Target, a toxin from Collinsella (possibly one domain of it): MDVEIHPNAKKHLTEKQVLGAWFAVTECIRRESEDEPPRWLAIGWLPDGQSVELVAVELIRGWLIIHALSPVQKKFWQEIERARQRGR

Starting binder, a 124-residue nanobody: QVQLVETGGGLVQPGGSLRLSCTASGFTFSESVMNWVRQAPGKGLEWLSLIWPDGSSTSYADSVKGRFTISRDNAKNTLYLQMNSLQPDDTAVYFCARREVISGSRFIPVLKHWGQGTQVTVSS

A model of the two together, with the target as the first chain:
């Protein structure tokens, strides 16, 4: 499985941390928008318990992670929560 | 009804081995990416390994690479983790979890349908 990490996603976290969090995702939504390619919002976890917000776009053969930040910010949580409530 | 049940945990001495099993029901196991994850006492979630639906590709976290081997038996709807050279830092509750495939080389990143876990304790 191909996972690429945009340099912007490594500003605050190492590549190893970003990958670790990406593989430990417990919440994920596909953002409703007209953006191409579509963005996916995810919350992953580091082994020390820190939360990581992640944004990724689909590639033909995998994923490109374009944003990663720890801890998960309030606005990011709110967007995911609102999306899940709409699925009611 | 989706269900994942982990078994095979226990107490082992450092350097020992264990084989974990995860029996699946309620979904098409043979079409899912299956994963092992663990959570040590007072720690966060740590992804360990995954295996693709047909077993053609596997991945491992650096912390377990070379010591742990993931495998699956689609005829028995069972996922396995062979753990060798166990050390005290491997002490944790071990869970299996599912990811759905979107297309050939992509899967939805969220870990779903967690089992209850099986305790592994490495201590002299």
């Amino acid at each position: 499985m191909d996972v690429e990490i945009h340099p912007n996603a490594k500003k605050h976290l190492t590549e190893k941390q970003v990958l670790g969090a990406w593989f430990a995702v417990t919440e994920c939504i596909r953002r409703e928008s007209e953006d191409e390619p579509p963005r996916w919002l995810a919350i992953g976890w580091l082994p020390d318990g820190q939360s990581v917000e992640l944004v990724a776009v689909e590639l033909i053969r995998g994923w490109l992670i374009i944003h990663a930040l720890s801890p998960v910010q309030k606005k990011f949580w709110q967007e995911i929560e609102r999306a899940r409530q709409r699925g009611r | 009804q989706v269900q994942l049940v982990e078994t095979g945990g226990g107490l082992v001495q450092p350097g020992g081995s264990l084989r974990l099993s995860c029996t699946a029901s309620g979904f098409t196991f043979s079409e899912s990416v299956m994963n092992w994850v663990r959570q040590a006492p007072g720690k966060g979630l740590e992804w360990l390994s995954l295996i693709w639906p047909d077993g053609s590709s596997t991945s491992y976290a650096d912390s377990v690479k070379g010591r742990f081997t993931i495998s699956r038996d689609n005829a028995k709807n069972t996922l396995y983790l062979q753990m060798n050279s166990l050390q005290p830092d491997d002490t944790a509750v071990y869970f299996c979890a599912r990811r759905e495939v979107i297309s050939g080389s992509r899967f939805i990143p969220v870990l779903k349908h967690w089992g209850q876990g099986t305790q592994v304790t490495v201590s002299s």

The site comprises the target's W22–C28 stretch, W40 and E58–W63, along with M1, K16, W45 and P47. The binder's CDR3 loop makes most of the contacts, while its framework meets target K16, F23, A24, W45 and P47. Numbering is sequential along each chain and follows no antibody scheme.

All structures and effects on binding are computational predictions, not measurements. Each round tests a mutation against the working design, the best so far.

## Round 1: S105Q

Binder S105, in CDR3, hydrogen-bonds to the backbone of target R61. Following S105Q, the complex shows improved predicted binding, and the mutation enters the working design. Glutamine both hydrogen-bonds to R61 and rests against it, so its longer reach probably adds useful contact.

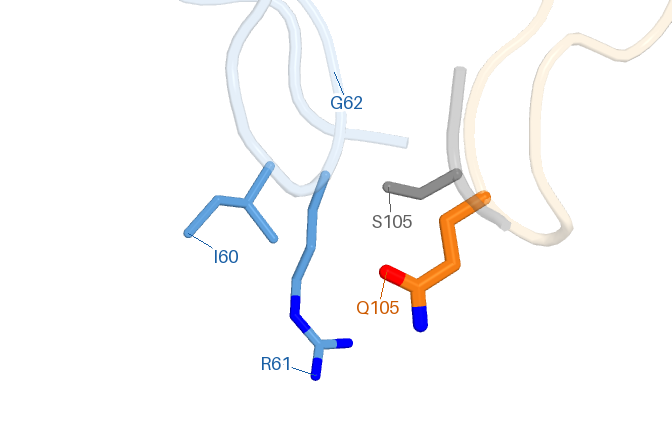
S105Q near target I60, R61 and G62, with the old side chain gray, the new one orange and target residues blue. The close-ups each come from a single predicted structure, whose polar contacts are dashed; the text goes by what most predictions agree on, which may be fewer bonds.

## Round 2: R99Y

Binder R99 lies against target F23 and hydrogen-bonds to its backbone. R99Y within CDR3 is predicted to strongly disfavor binding and is discarded. The variant cannot be placed reliably on the target. A rigid ring may be unable to reproduce arginine's combination of flexible packing and hydrogen-bond donation.

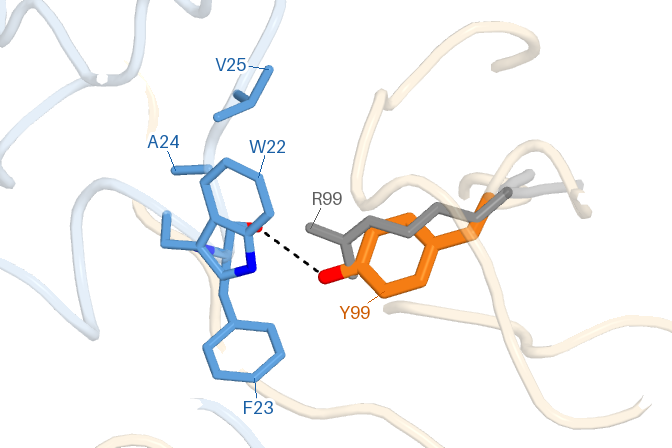
R99Y beside target W22, F23, A24 and V25.

## Round 3: V110Y

Binder V110 sits against target V25, T26 and E27. With V110Y, predicted binding goes down sharply, so valine stays. No dependable bound arrangement emerges, and a plausible reason is that tyrosine is too bulky to lie along this target strand.

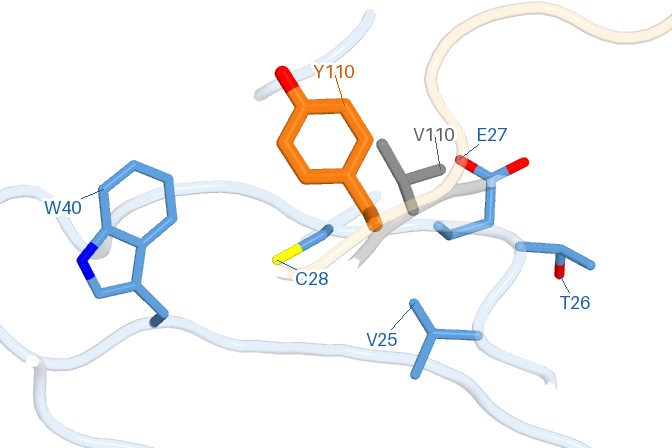
V110Y with target V25–C28 and W40.

## Round 4: P109M

Binder P109 nestles among target W22, V25, C28 and W63. For modelled binding, P109M is highly detrimental, and it is dropped. The variant's placement is uncertain. Proline's compact ring probably fits this hydrophobic cluster while restraining the loop, which a flexible methionine would do poorly.

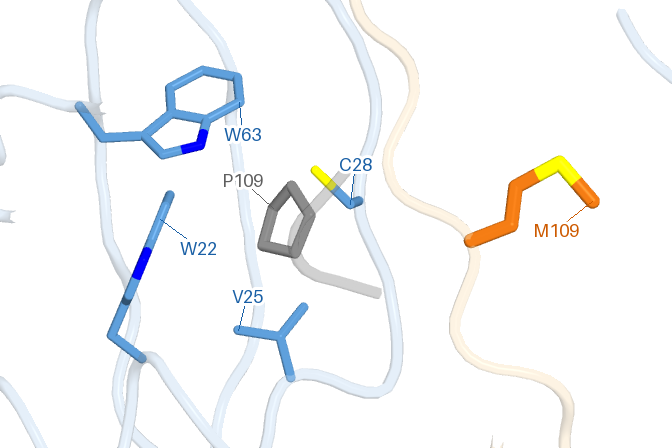
P109M laid onto the earlier design's pose, with target W22, V25, C28 and W63.

## Round 5: L111M

Binder L111 contacts target A24 and forms a backbone-to-backbone hydrogen bond with V25. Following L111M, computed binding is greatly impaired, and leucine is retained. Methionine still touches A24, but the hydrogen bond is absent, suggesting that side-chain shape influences how this end of CDR3 settles.

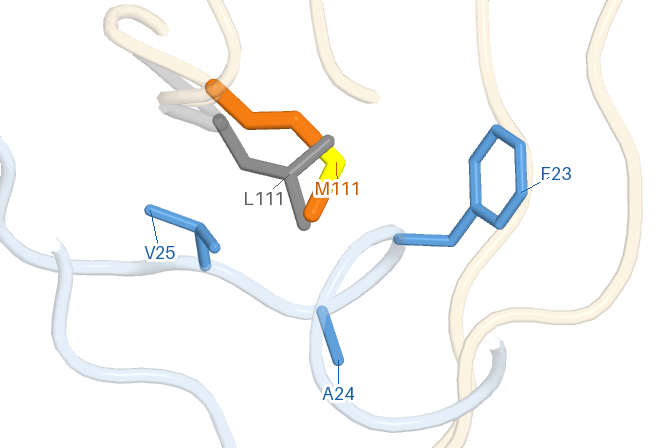
L111M near target F23, A24 and V25.

## Round 6: I102L

In the working design, binder I102 leans on target W63. I102L within CDR3 is predicted to favor binding and is carried forward. Leucine reaches both target W40 and W63, although binder W52 loses contact with target M1, and binder R106 with W63. Branching farther from the backbone may fit the two tryptophans better.

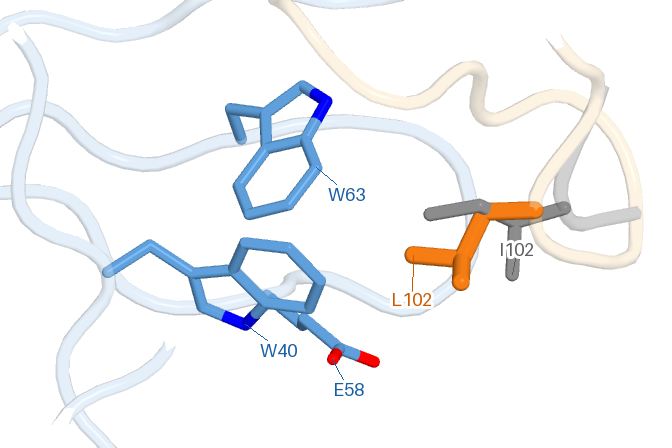
I102L with target W40, E58 and W63.

## Round 7: Q105F

Binder Q105 now only grazes target M1 and R61. With Q105F, expected binding falls steeply, so glutamine remains. Phenylalanine finds no consistent partner on the target. Losing such light contacts does not explain so large an effect, though this position may prefer a polar group.

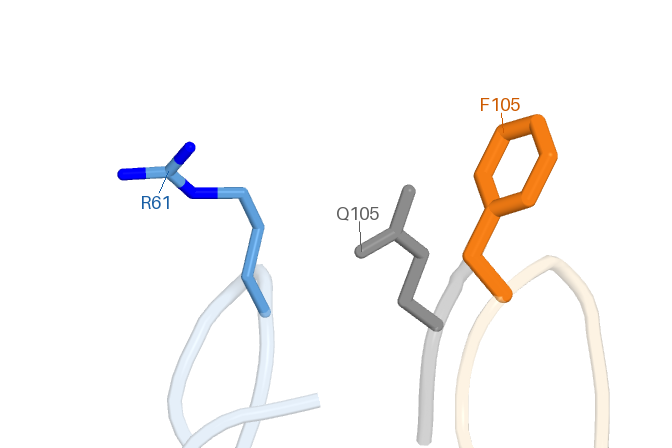
Q105F beside target R61.

## Round 8: F107V

Binder F107 rests on target F23, and its backbone hydrogen-bonds to target W63. For predicted binding, F107V is detrimental, and it is not kept. Valine preserves the hydrogen bond but touches target M1 instead of F23. Neighboring contacts are both gained and lost, with binder L102 leaving target W40 and W63. The aromatic ring may therefore help seat the loop as well as cover F23.

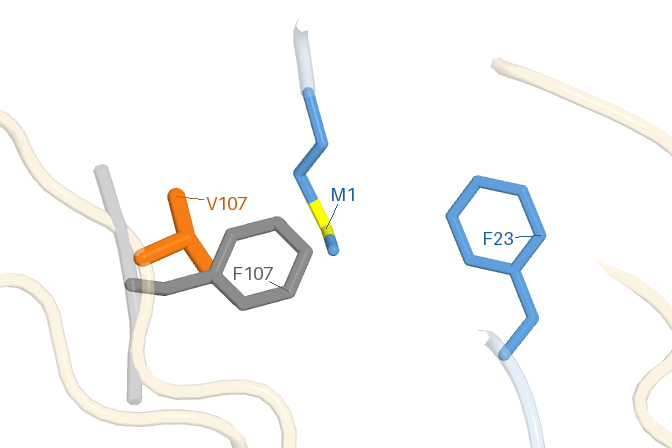
F107V with target M1 and F23.

## Round 9: L102H

Binder L102 contacts target W40 and W63. Following L102H, modelled binding is essentially unchanged, and the working design keeps leucine. Histidine touches both tryptophans and adds a hydrogen bond to target E58, while binder R106 regains W63. The cost of shielding a polar ring from water may offset these gains.

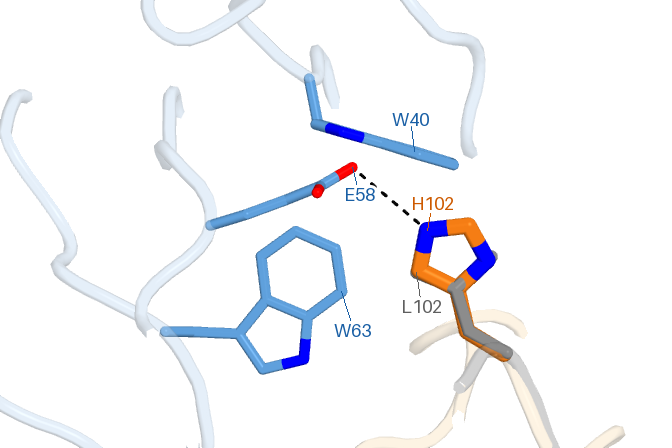
L102H among target W40, E58 and W63.

## Round 10: R106K

Binder R106 lies along target E58 and G62, forming a salt bridge with E58 and a hydrogen bond to the L59 backbone. R106K within CDR3 favors binding in the prediction and is adopted. Lysine keeps these interactions and also contacts target M1. Its smaller charged tip may fit this loop more comfortably while still pairing with the glutamate.

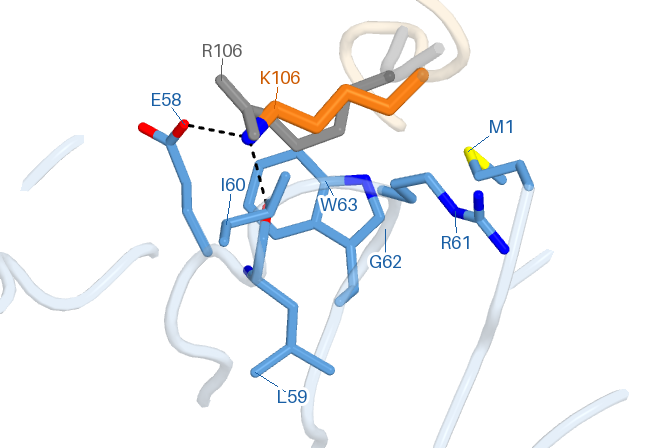
R106K with target M1 and E58–W63.

## Round 11: V110I

Binder V110 now spans target V25, T26, E27 and C28. With V110I, predicted binding stays about level, and valine is retained. Isoleucine touches only T26 and E27, while binder Q105 gains contact with target R61. The position appears to tolerate a slightly larger β-branched residue without profiting from it.

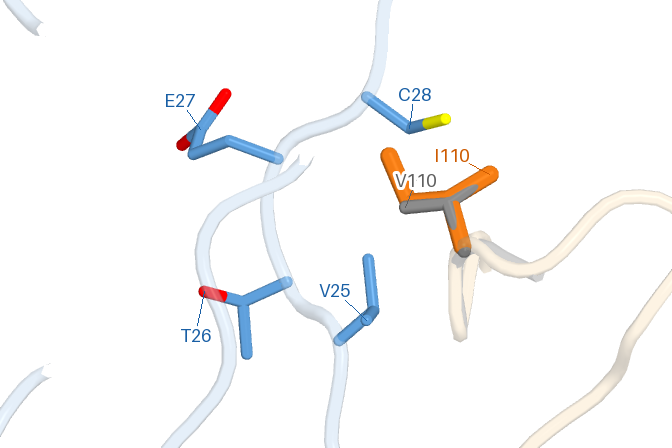
V110I along target V25, T26, E27 and C28.

## Round 12: P109M

Binder P109 still contacts target W22, V25, C28 and W63, now in a design carrying L102 and K106. For computed binding, P109M is again severely detrimental and is rejected. The complex once more lacks a reliable geometry, suggesting that the intervening mutations do not relieve the dependence on proline.

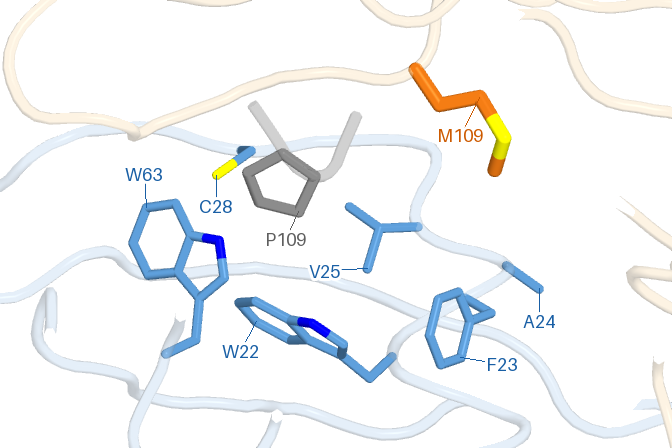
P109M laid onto the earlier design's pose, with target W22–V25, C28 and W63.

## Round 13: P109F

Phenylalanine replaces binder P109, whose partners include target W22 and W63. Following P109F, the complex shows much weaker predicted binding, so proline stays. No trustworthy placement is found. Although aromatic rings can pair well with tryptophan, this one probably exceeds the available space and removes a backbone restraint.

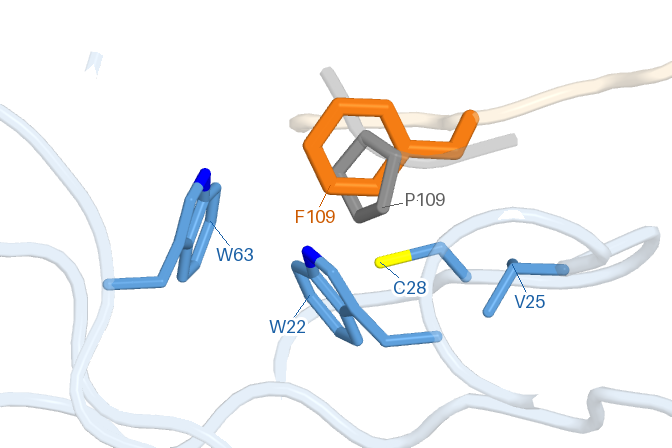
P109F with target W22, V25, C28 and W63.

## Round 14: R99M

Binder R99 still rests on target F23 and bonds to its backbone. R99M within CDR3 is expected to disfavor binding heavily and is set aside. The bound arrangement is unresolved. Methionine is long and flexible but has neither charge nor a side-chain donor, so this result and R99Y together suggest that arginine's polar tip matters.

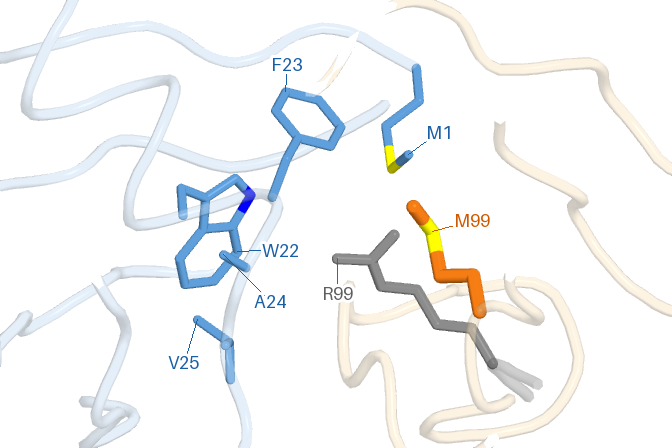
R99M near target M1 and W22–V25.

## Round 15: I108A

Binder I108 makes only glancing contact with target W40. With I108A, modelled binding holds roughly steady, and the mutation is not adopted. Alanine brushes target W63, while binder Q105 and P109 gain contacts with target R61 and W40, respectively. The isoleucine side chain seems to contribute little.

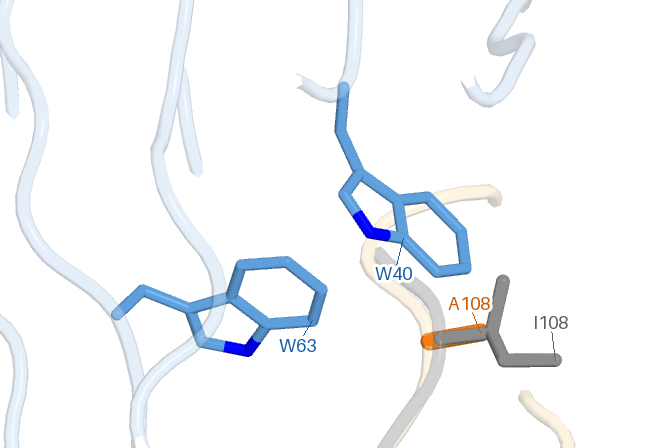
I108A beside target W40 and W63.

## Round 16: L111V

Binder L111 touches target A24 and pairs with the V25 backbone. For predicted binding, L111V is strongly detrimental, and leucine remains. Valine keeps the hydrogen bond but loses A24, and binder L45 and L102 lose target W45 and W40, respectively. Since methionine keeps only the packing and valine only the bond, leucine's shape may be what permits both.

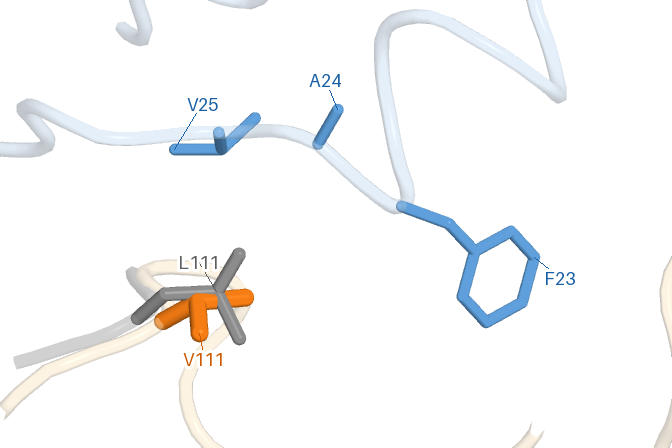
L111V with target F23, A24 and V25.

## Round 17: P109L

Leucine replaces binder P109 against target W22, V25, C28 and W63. Following P109L, computed binding is far poorer, and the working design is unchanged. The variant's position on the target is uncertain. Hydrophobic character alone appears insufficient at this site.

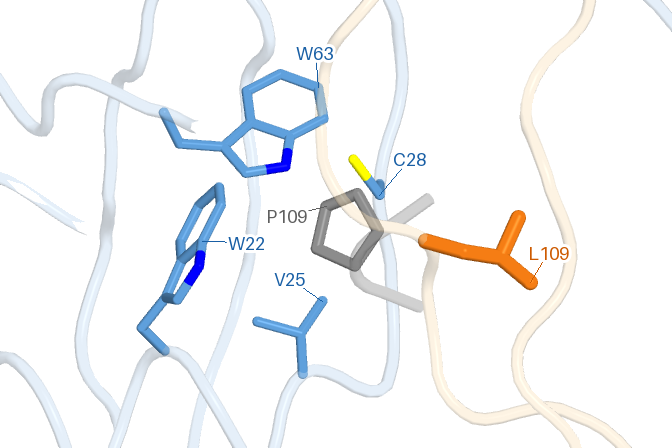
P109L laid onto the earlier design's pose, with target W22, V25, C28 and W63.

## Round 18: P109T

Threonine, small and polar, replaces binder P109 in the same hydrophobic cluster. P109T within CDR3 is predicted to greatly disfavor binding and is discarded. No contacts can be assigned with confidence. Excess bulk cannot readily explain this case, which points to proline's ring shape or backbone restraint as the feature all the replacements lack.

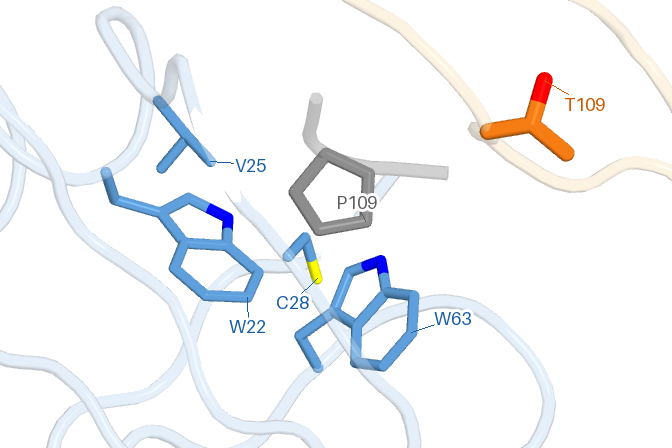
P109T laid onto the earlier design's pose, with target W22, V25, C28 and W63.

## Final design

The best design carries S105Q, I102L and R106K: QVQLVETGGGLVQPGGSLRLSCTASGFTFSESVMNWVRQAPGKGLEWLSLIWPDGSSTSYADSVKGRFTISRDNAKNTLYLQMNSLQPDDTAVYFCARREVLSGQKFIPVLKHWGQGTQVTVSS

Its predicted binding is far better than that of the starting nanobody, and its interface is modelled with confidence.

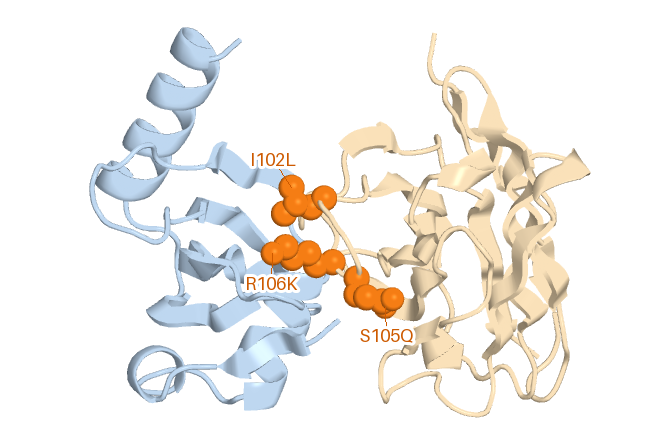
The final complex, with the target pale blue, the binder pale orange and the side chains introduced by I102L, S105Q and R106K as orange spheres.

## What the predictions favor

The predictions favor a CDR3 that fits closely along target W22–C28. Binder position 109 calls for proline against W22, V25, C28 and W63. Position 110 suits valine or isoleucine, and 111 suits leucine, which touches A24 while pairing with the V25 backbone. Target F23 is best served by arginine at binder 99 and phenylalanine at 107.

Near target E58–W63, lysine is preferred to arginine at binder 106 for the E58 salt bridge. Leucine or histidine at 102 covers target W40 and W63. Glutamine is favored at 105 despite its light contact, and 108 tolerates alanine. Outside CDR3, binder G44–E46 meet target W45 and P47, binder W47 and L50 meet F23, and binder D62 pairs with K16, although no mutation tests these contacts.

The predictions argue against replacing binder P109, R99 or L111, even with residues of similar size, against shrinking F107 to valine, and against placing a large aromatic ring at 105 or 110.